Antibody recognition of a clostridial glutaredoxin

Target, a glutaredoxin from Clostridia: MVEITVFGSGDSRGHEGCNCGCGHAHSMREAAEVLKKALLEKFGDQVSFRYVDVFSEDIMDFPDVMKVMNQYRLPLTVLNGEPRFHGGLSFDKISAAVAELLGVV

Starting antibody Fv: VH: QITLKESGPTLVKPTQTLTLTCTFSGFSLSASRVIVSWIRQPPGKALEWLASILSANMKVNNPSLKSRLTVTKDTSKNQVVLTMTNMDPVDTATYYCARFNPGSSSGEDGGIWGQGTLVTVSS VL: DIQMTQSPSSLSTSVGDRVTITCRASQDVDDTLAWYQQKPGKAPKLLIYAADNLASGVASRFSGSGSGTDFTFTISSLQPEDVATYFCQQLYDLRLTFGQGTKLEIK

Structure prediction before any mutation:
């Protein structure tokens, strides 16, 4: 199982950089929800997905991210504890990275 | 002013473990909000990224070398340490540590590199 | 992983000439791309960050442009001290990757 965690800001509006395969993106949380749905449809129970708002109390579960979060362009995508992408969500890139970790490429 | 310096052996025999240390000056790793990376360059060849450490529990390794690499941060000594096992002559390269800040609004993504250290792997 | 392909691999031209080097990413990297200069026996020096921003203390004859997959680095008027190898680097995927380099020489 690949653990997917996306760190974002709930106040950020969607912009042209979202590659999640949605028709449009309003906020990082909304873009992450569209991405979650697509990844769960493709991979089923082989993945888990969590969105964490860096300004919420949930960030307290991730003290290492709190220390470095302003070094990245949000959203930050972390796969099995390994930080992989920042600055935009891409279904294609995340899906390919997940498939690699599952050994199904 | 921020500087990085690599230190460690310059000659290593095949199968031995290489340990390289990156020491920071003018910057505190205990207050670190930056990526510290190890990169190597074989003579006359392209740069190859090895590993990065963001925090004690947030690391990323080159998957082709993952089983051979360990990167740690020692904030009390202001150092980042690379360990690479089972060295082979093809691993002969100049090894750099670098600090990157890819998301900073200061905008430098400011690759600040050490001077590099040549490590030769030979009998 | 995201491969970075530079063109040309080497270039020989005259002082005062305009130099253009291209870098193509195998996947969209937005503008998260840097250009470096490396002289023999020296570490890379950052010239351009975020595709088109000049790093502090870098001469204005250096510039960059592009986004997504296609990027261009330009020296508007080549100087003798610009003899070096030039690299692009993507930083969108945190498995960092570099172009193979372009060796620049003066005729």
């Amino acid at each position: 199982m690949v653990e997917i965690t996306v760190f974002g800001s709930g106040d950020s509006r969607g912009h042209e950089g979202c590659n999640c395969g949605c028709g449009h993106a309003h906020s990082m949380r909304e873009a992450a929800e569209v991405l979650k749905k697509a990844l769960l449809e493709k991979f089923g129970d082989q993945v888990s997905f969590r969105y964490v708002d860096v300004f919420s109390e949930d960030i307290m579960d991730f003290p290492d991210v709190m220390k470095v979060m302003n070094q990245y362009r949000l959203p930050l995508t972390v796969l099995n504890g390994e930080p992989r992408f920042h600055g935009g969500l891409s279904f294609d890139k995340i899906s390919a990275a997940v498939a690699e970790l599952l050994g199904v490429v | 002013q921020i500087t990085l310096k690599e230190s460690g052996p310059t000659l290593v025999k095949p199968t031995q473990t290489l340990t390289l240390t990156c020491t920071f000056s003018g910057f505190s790793l205990s207050a670190s909000r930056v990526i510290v990376s190890w990169i190597r360059q074989p003579p006359g060849k392209a740069l190859e990224w090895l590993a990065s450490i963001l925090s004690a529990n947030m690391k990323v390794n080159n998957p082709s070398l993952k089983s051979r690499l360990t990167v740690t941060k020692d904030t009390s000594k202001n150092q980042v340490v690379l360990t690479m096992t089972n060295m082979d002559p093809v691993d002969t390269a100049t090894y750099y540590c670098a600090r990157f800040n890819p998301g900073s609004s200061s905008g430098e993504d400011g690759g600040i590199w050490g001077q590099g250290t040549l490590v030769t792997v030979s009998s | 992983d995201i491969q970075m392909t530079q063109s040309p691999s080497s270039l020989s031209t005259s002082v005062g000439d305009r130099v253009t080097i291209t870098c193509r990413a195998s996947q969209d990297v937005d503008d998260t791309l840097a250009w470096y200069q490396q002289k023999p026996g020296k570490a890379p020096k950052l010239l351009i960050y975020a595709a088109d921003n000049l790093a502090s203390g870098v001469a204005s004859r250096f510039s960059g442009s592009g986004s997504g997959t296609d990027f261009t680095f330009t020296i508007s008027s080549l100087q003798p001290e610009d003899v070096a190898t030039y690299f692009c680097q993507q930083l969108y995927d945190l498995r960092l990757t570099f172009g193979q380099g372009t060796k620049l020489e003066i005729k």

The site centred on a target strand running from E82 to H86. It also took in a helix bearing D64, V68 and Q71, the loop residues Y72 and R73, and a second helix bearing K93 and E100. Antibody residues are marked HC (heavy chain) or LC (light chain) and numbered sequentially along each chain; unmarked residues belong to the target. All structures and binding outcomes described here were computed, and none was measured.

1. The first design carried HC N101→H / LC D93→N. HC N101 had only grazed Q71, whereas LC D93, in CDR-L3, had formed a salt bridge with R84 and rested against F85. Predicted affinity decreased sharply from that of the starting antibody, and no reliable binding mode emerged. Removing the charge opposite R84 was a plausible cause, although the histidine may have contributed.

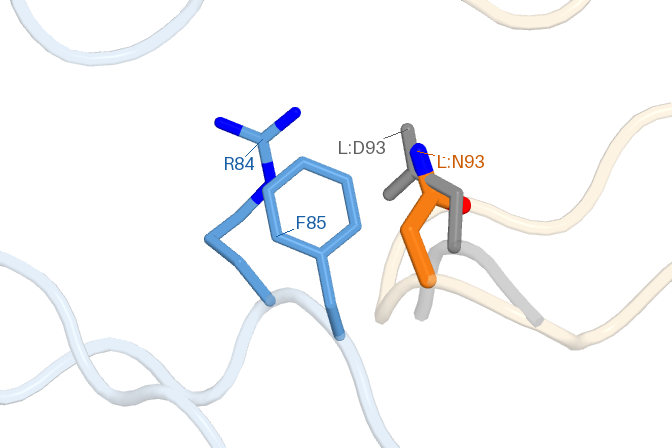
LC D93→N, laid onto the earlier pose, near R84 and F85, with the old side chain gray, the new one orange and target residues blue. Here and below, any dashes link polar atoms that lie close in one sampled model; the description keeps to bonds found in a majority of the models.

2. LC Y92→N / LC R95→W altered CDR-L3 twice. The tyrosine had touched F85, H86 and K93 and hydrogen-bonded to the backbones of H86 and G88; the arginine had paired with E82 and E100. A large decrease in predicted affinity followed. The complex could not be modelled with confidence, perhaps because a broad aromatic contact and a complementary charge went together.

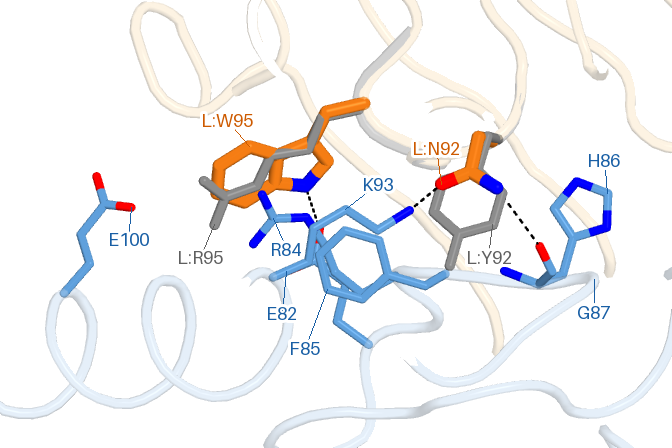
LC Y92→N / LC R95→W with E82, R84, F85, H86, K93 and E100.

3. HC S104→M / LC D93→N changed a serine with no lasting target contact and the aspartate that paired with R84. Predicted affinity decreased greatly, leaving the pose uncertain. Two designs sharing LC D93→N had now fared alike, suggesting that a neutral amide could not stand in for the carboxylate.

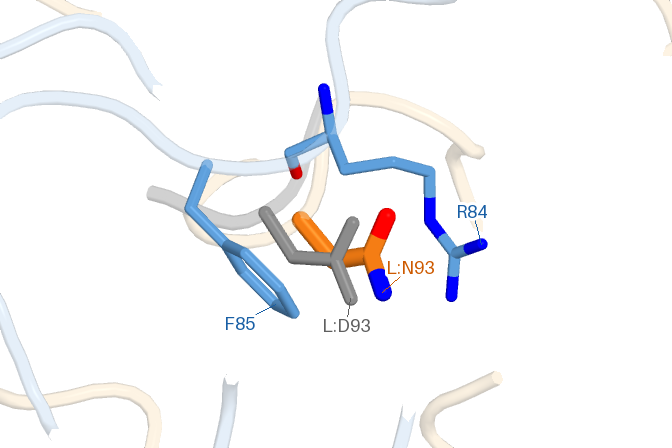
LC D93→N beside R84 and F85.

4. HC N101→D / LC T32→Q replaced the asparagine that skimmed Q71 and a CDR-L1 threonine hydrogen-bonded to R73. Predicted affinity increased, and this design became the running best. LC Q32 lay against R73 and hydrogen-bonded to both the backbone and side chain of H86, while HC D101 made no steady contact. Hydrogen bonds from HC S55 to D64 and HC G103 to Q71 were lost. Glutamine's longer reach offered the likelier explanation, but neither substitution was tested alone.

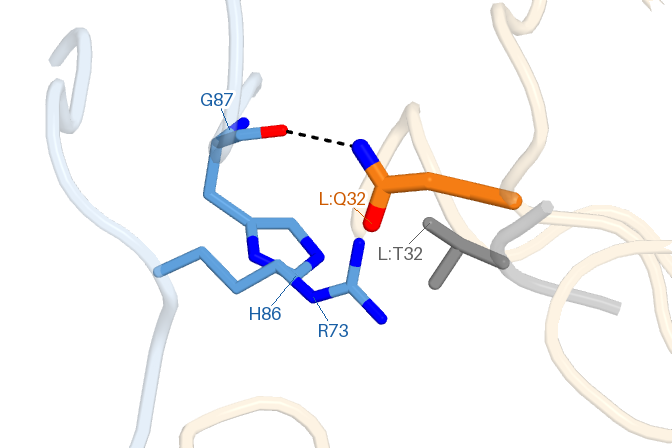
LC T32→Q with R73, H86 and G87.

5. In HC S55→K / LC R95→G, the CDR-H2 serine had lightly touched D64 and V68, and the arginine had bridged to E82 and E100. The result was a steep decrease in predicted affinity, with no dependable pose. Glycine removed the charge facing both glutamates and may have loosened the loop; the lysine's share was unknown.

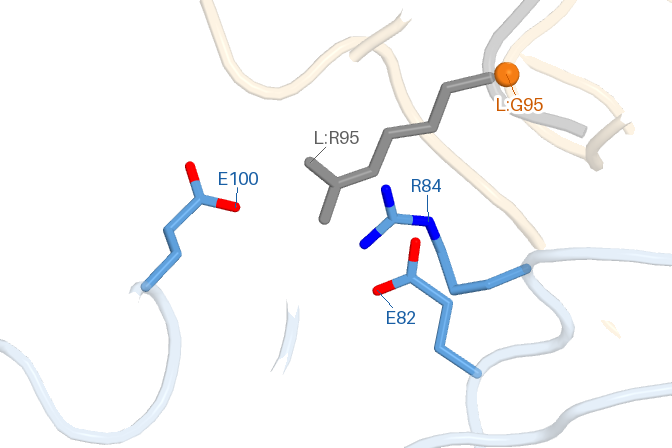
LC R95→G, laid onto the earlier pose, with E82, R84 and E100.

6. HC S32→Y / HC I35→M changed two CDR-H1 residues that had no steady target contact in the running best. Predicted affinity increased, and both were carried forward. Neither new side chain engaged the target consistently, but CDR-H3 contacts shifted: HC P102 moved from H86 to Y72, HC G103 regained its backbone bond with Q71, and HC S105 hydrogen-bonded to R73. The benefit may therefore have been indirect, through the seating of that loop.

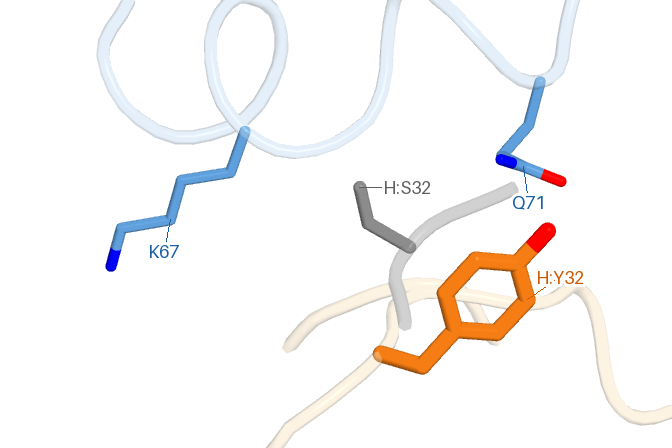
HC S32→Y near K67 and Q71.

7. LC D31→T / LC Q32→A replaced a salt-bridge partner of R73 and the glutamine that engaged R73 and H86. Predicted affinity decreased markedly. Neither new residue kept hold of the target, and R73 also lost its hydrogen bonds to HC G103 and HC S105. These short, neutral side chains apparently lacked the charge and reach that this polar patch favored.

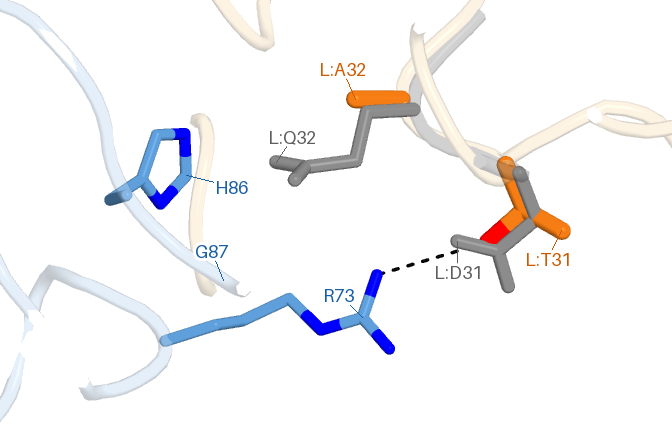
LC D31→T / LC Q32→A with R73, H86 and G87.

8. The next design combined HC V60→K / LC D30→N. The valine had rested on E82, and the aspartate had formed a salt bridge with R73. There was a large decrease in predicted affinity, and the antibody could not be placed reliably. Lysine might have been expected to suit E82, so either it fitted poorly or the charge lost near R73 outweighed any benefit.

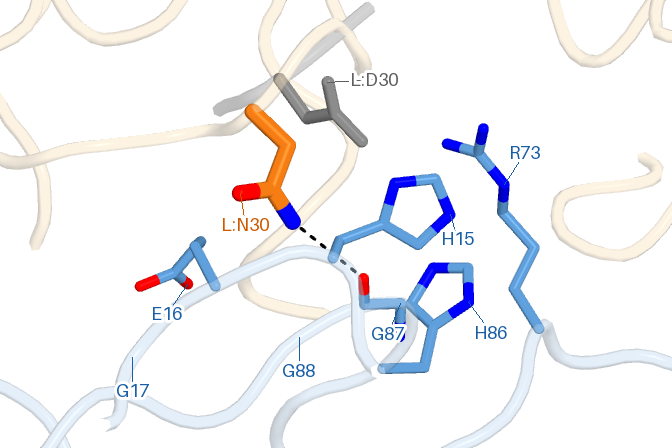
LC D30→N with R73, H15 to G17, and H86 to G88.

9. LC Q32→F / LC R95→I put hydrophobic residues in place of the hydrogen-bond partner of H86 and the ionic partner of E82 and E100. Predicted affinity decreased strongly. Phenylalanine lay against R73, H86 and G87, and isoleucine against R84, but the polar bonds at both positions were gone. Packing seemed a poor replacement for them, even with a new salt bridge from HC K66 to E82.

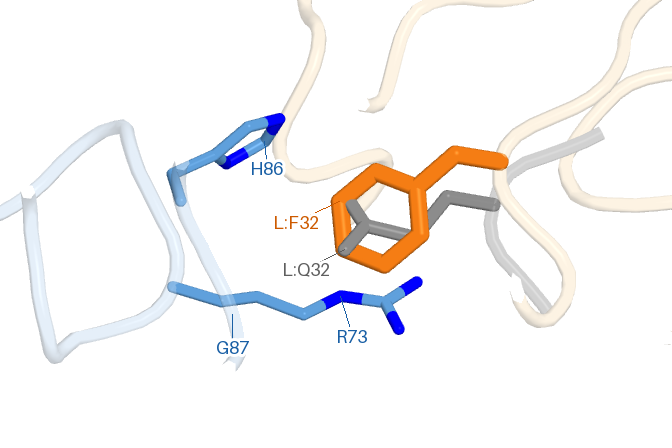
LC Q32→F with R73, H86 and G87.

10. HC S55→T / LC R95→A changed a serine in glancing contact with D64 and the arginine that paired with E82 and E100. Predicted affinity decreased to far below that of the running best. Threonine touched V68 and hydrogen-bonded to Q71, while HC N57 let go of D64. Alanine still met R84 but could form no salt bridges. Their loss was the likelier cause, since every design lacking LC R95 had fared similarly.

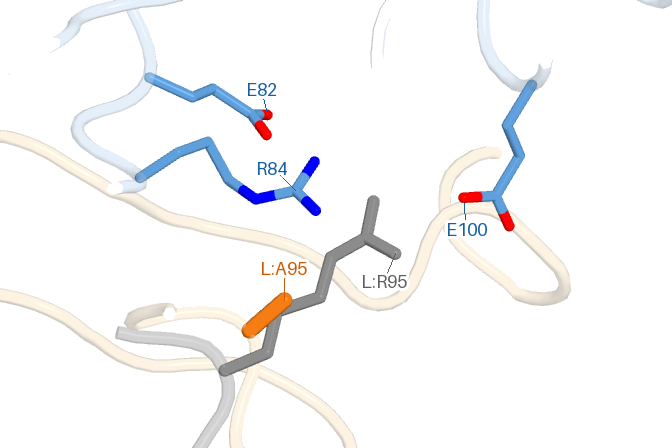
LC R95→A with E82, R84 and E100.

11. HC D101→N / LC R95→P restored the original asparagine where aspartate had brushed Q71, and replaced the partner of E82 and E100. A severe decrease in predicted affinity resulted, without a trustworthy pose. Besides removing the charge, proline may have distorted the backbone next to LC L94, which had hydrogen-bonded to the target strand at R84.

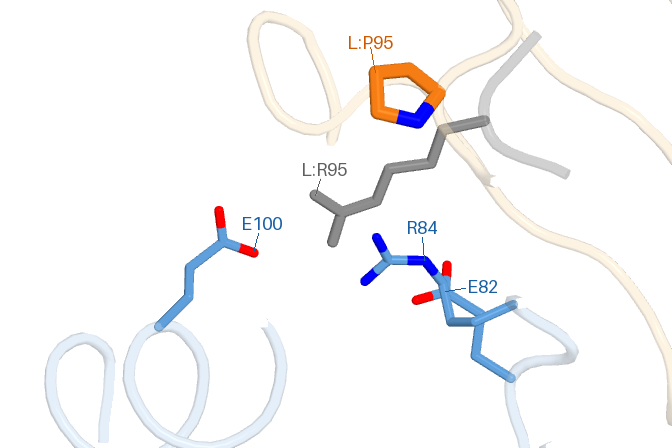
LC R95→P, laid onto the earlier pose, with E82, R84 and E100.

12. LC A50→Y / LC D93→Y introduced tyrosines at a CDR-L2 position on the fringe of R73 and at the position contacting R84 and F85. Predicted affinity decreased greatly, and the binding mode was unresolved. Loss of the R84 salt bridge again fitted the result, though either ring could also have crowded the interface.

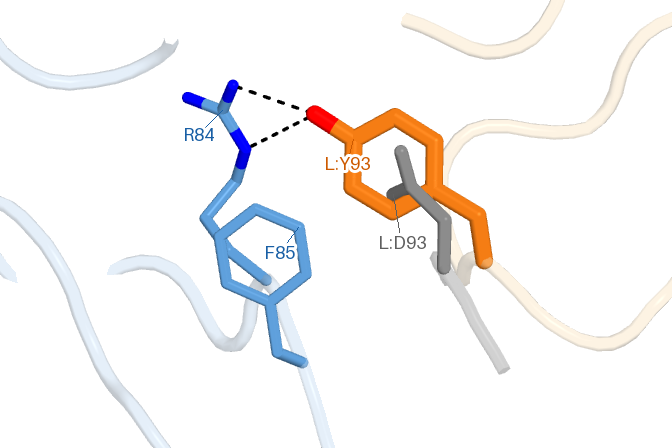
LC D93→Y beside R84 and F85.

13. LC Q32→E / LC Y92→F largely preserved the shapes of two residues that had hydrogen-bonded to H86, the tyrosine also to the G88 backbone. Predicted affinity decreased. Glutamate gained a salt bridge with R73 but gave up H86, while phenylalanine kept the aromatic packing without either hydrogen bond. The amide and hydroxyl groups can both donate hydrogen bonds, and together they were probably worth more than another ion pair.

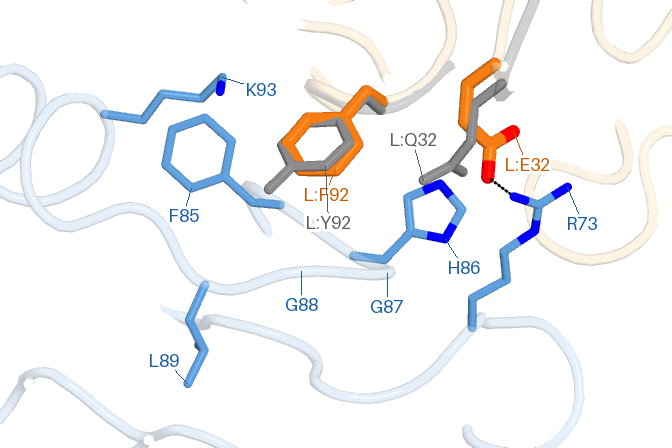
LC Q32→E / LC Y92→F with R73, F85, H86, G88 and K93.

14. In HC M58→F / HC D101→P, the CDR-H2 methionine had nestled among D64, V65, V68 and P83, and the aspartate had scarcely reached Q71. The design showed a decrease in predicted affinity. The ring left D64 and extended to L76 and V78, while HC G103 and HC S105 lost their hydrogen bonds to R73. Proline may have reshaped CDR-H3, or the rigid ring may have fitted less well than flexible methionine.

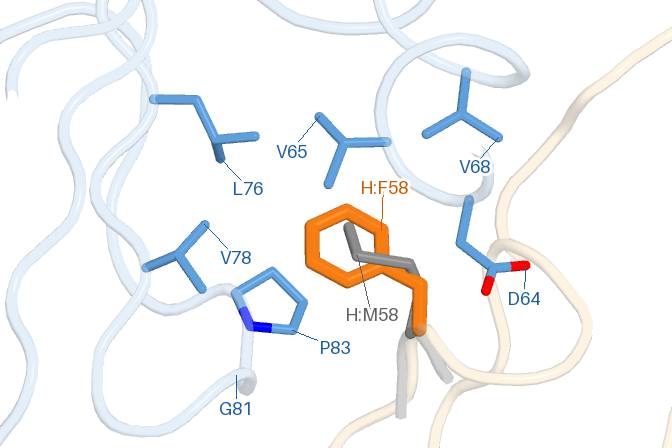
HC M58→F with D64, V65, V68, L76, V78 and P83.

15. HC R33→E reversed the charge of a CDR-H1 residue lying against V68. Predicted affinity increased, making this the running best. Glutamate kept the V68 contact and its backbone hydrogen-bonded to Q71, while HC L54 shifted from V68 to P83 and the CDR-H3 bonds to R73 lapsed. Arginine had made the same backbone bond in the starting design, so the contacts explained little. Relief of repulsion from nearby K67 was a reasonable inference, although no salt bridge appeared.

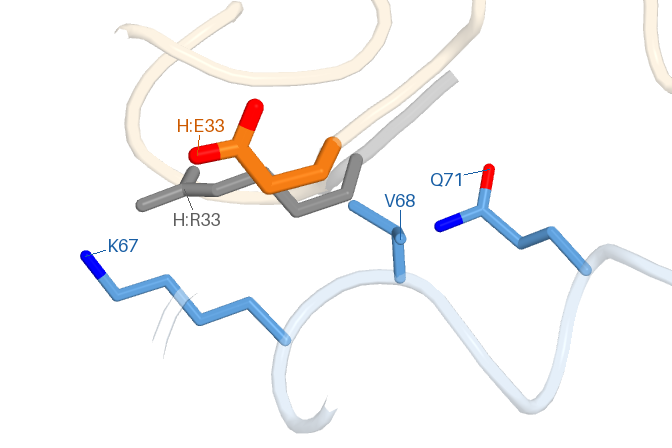
HC R33→E with K67, V68 and Q71.

16. HC M58→V / LC D28→N changed the methionine touching D64, V65 and P83 and an aspartate whose backbone bonded to K93. Predicted affinity decreased. Asparagine preserved that bond, but valine no longer reached V65. The shorter side chain probably cost hydrophobic contact, though the charge removed near K93 could also have mattered.

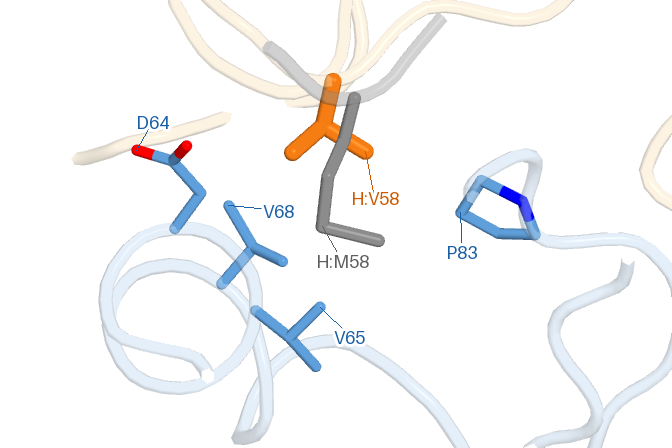
HC M58→V with D64, V65, V68 and P83.

17. HC V60→Y / LC D93→I replaced the valine next to E82 and the aspartate paired with R84. The decrease in predicted affinity was large, and no convincing complex formed in the model. Isoleucine could not balance the charge of R84, a likely cause in keeping with the other LC D93 substitutions; the bulk of tyrosine may have added to the cost.

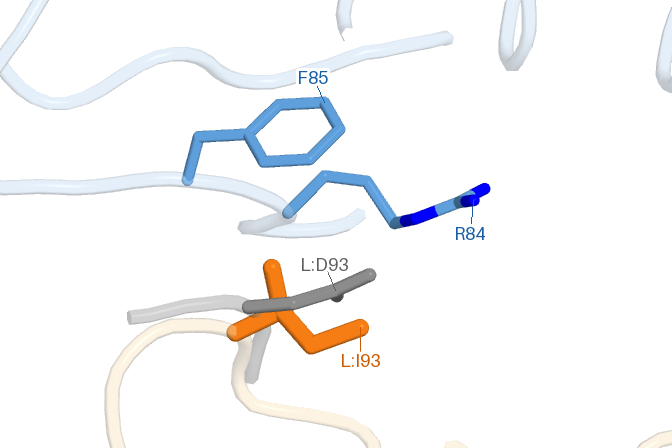
LC D93→I beside R84 and F85.

Design 15 was the best overall, with a large increase in predicted affinity over the start and a confidently modelled interface. It carried HC S32→Y / HC R33→E / HC I35→M / HC N101→D / LC T32→Q, and in this complex HC Y32 rested against Q71.

Its sequence: VH: QITLKESGPTLVKPTQTLTLTCTFSGFSLSAYEVMVSWIRQPPGKALEWLASILSANMKVNNPSLKSRLTVTKDTSKNQVVLTMTNMDPVDTATYYCARFDPGSSSGEDGGIWGQGTLVTVSS VL: DIQMTQSPSSLSTSVGDRVTITCRASQDVDDQLAWYQQKPGKAPKLLIYAADNLASGVASRFSGSGSGTDFTFTISSLQPEDVATYFCQQLYDLRLTFGQGTKLEIK

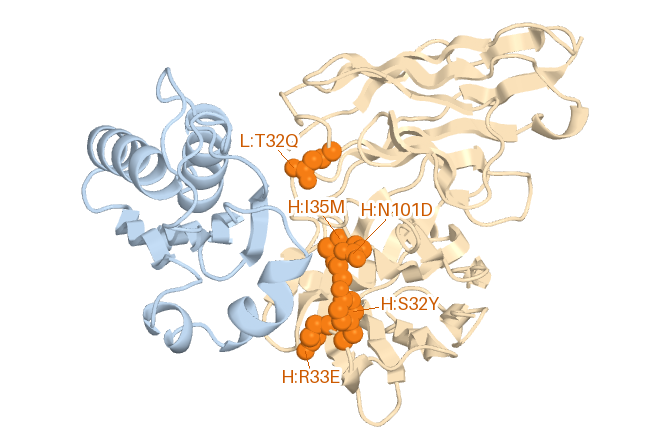
The whole final complex, with the target pale blue, the antibody pale orange and side chains that differ from the start as orange spheres.

The predictions favored a binder that laid CDR-L3 along the target strand, with backbone hydrogen bonds to R84 and H86. That loop offered tyrosine at LC 92 for F85, G88 and K93, aspartate at LC 93 for R84, leucine at LC 94 for Y72 and P83, and arginine at LC 95 for E100 and, in earlier models, E82. In CDR-L1 they favored negative charge near R73 and glutamine at LC 32 to hydrogen-bond with H86. On the heavy chain they favored methionine at HC 58 against V65 and P83, and glutamate over arginine at HC 33.

Only the HC 33 preference was isolated by a single substitution; the others rested on paired changes or modelled contacts. Within that limit, the predictions argued against removing the charge at LC 93 or LC 95, placing long or bulky residues at HC 60, and trading the hydrogen bonds around H86 for packing alone.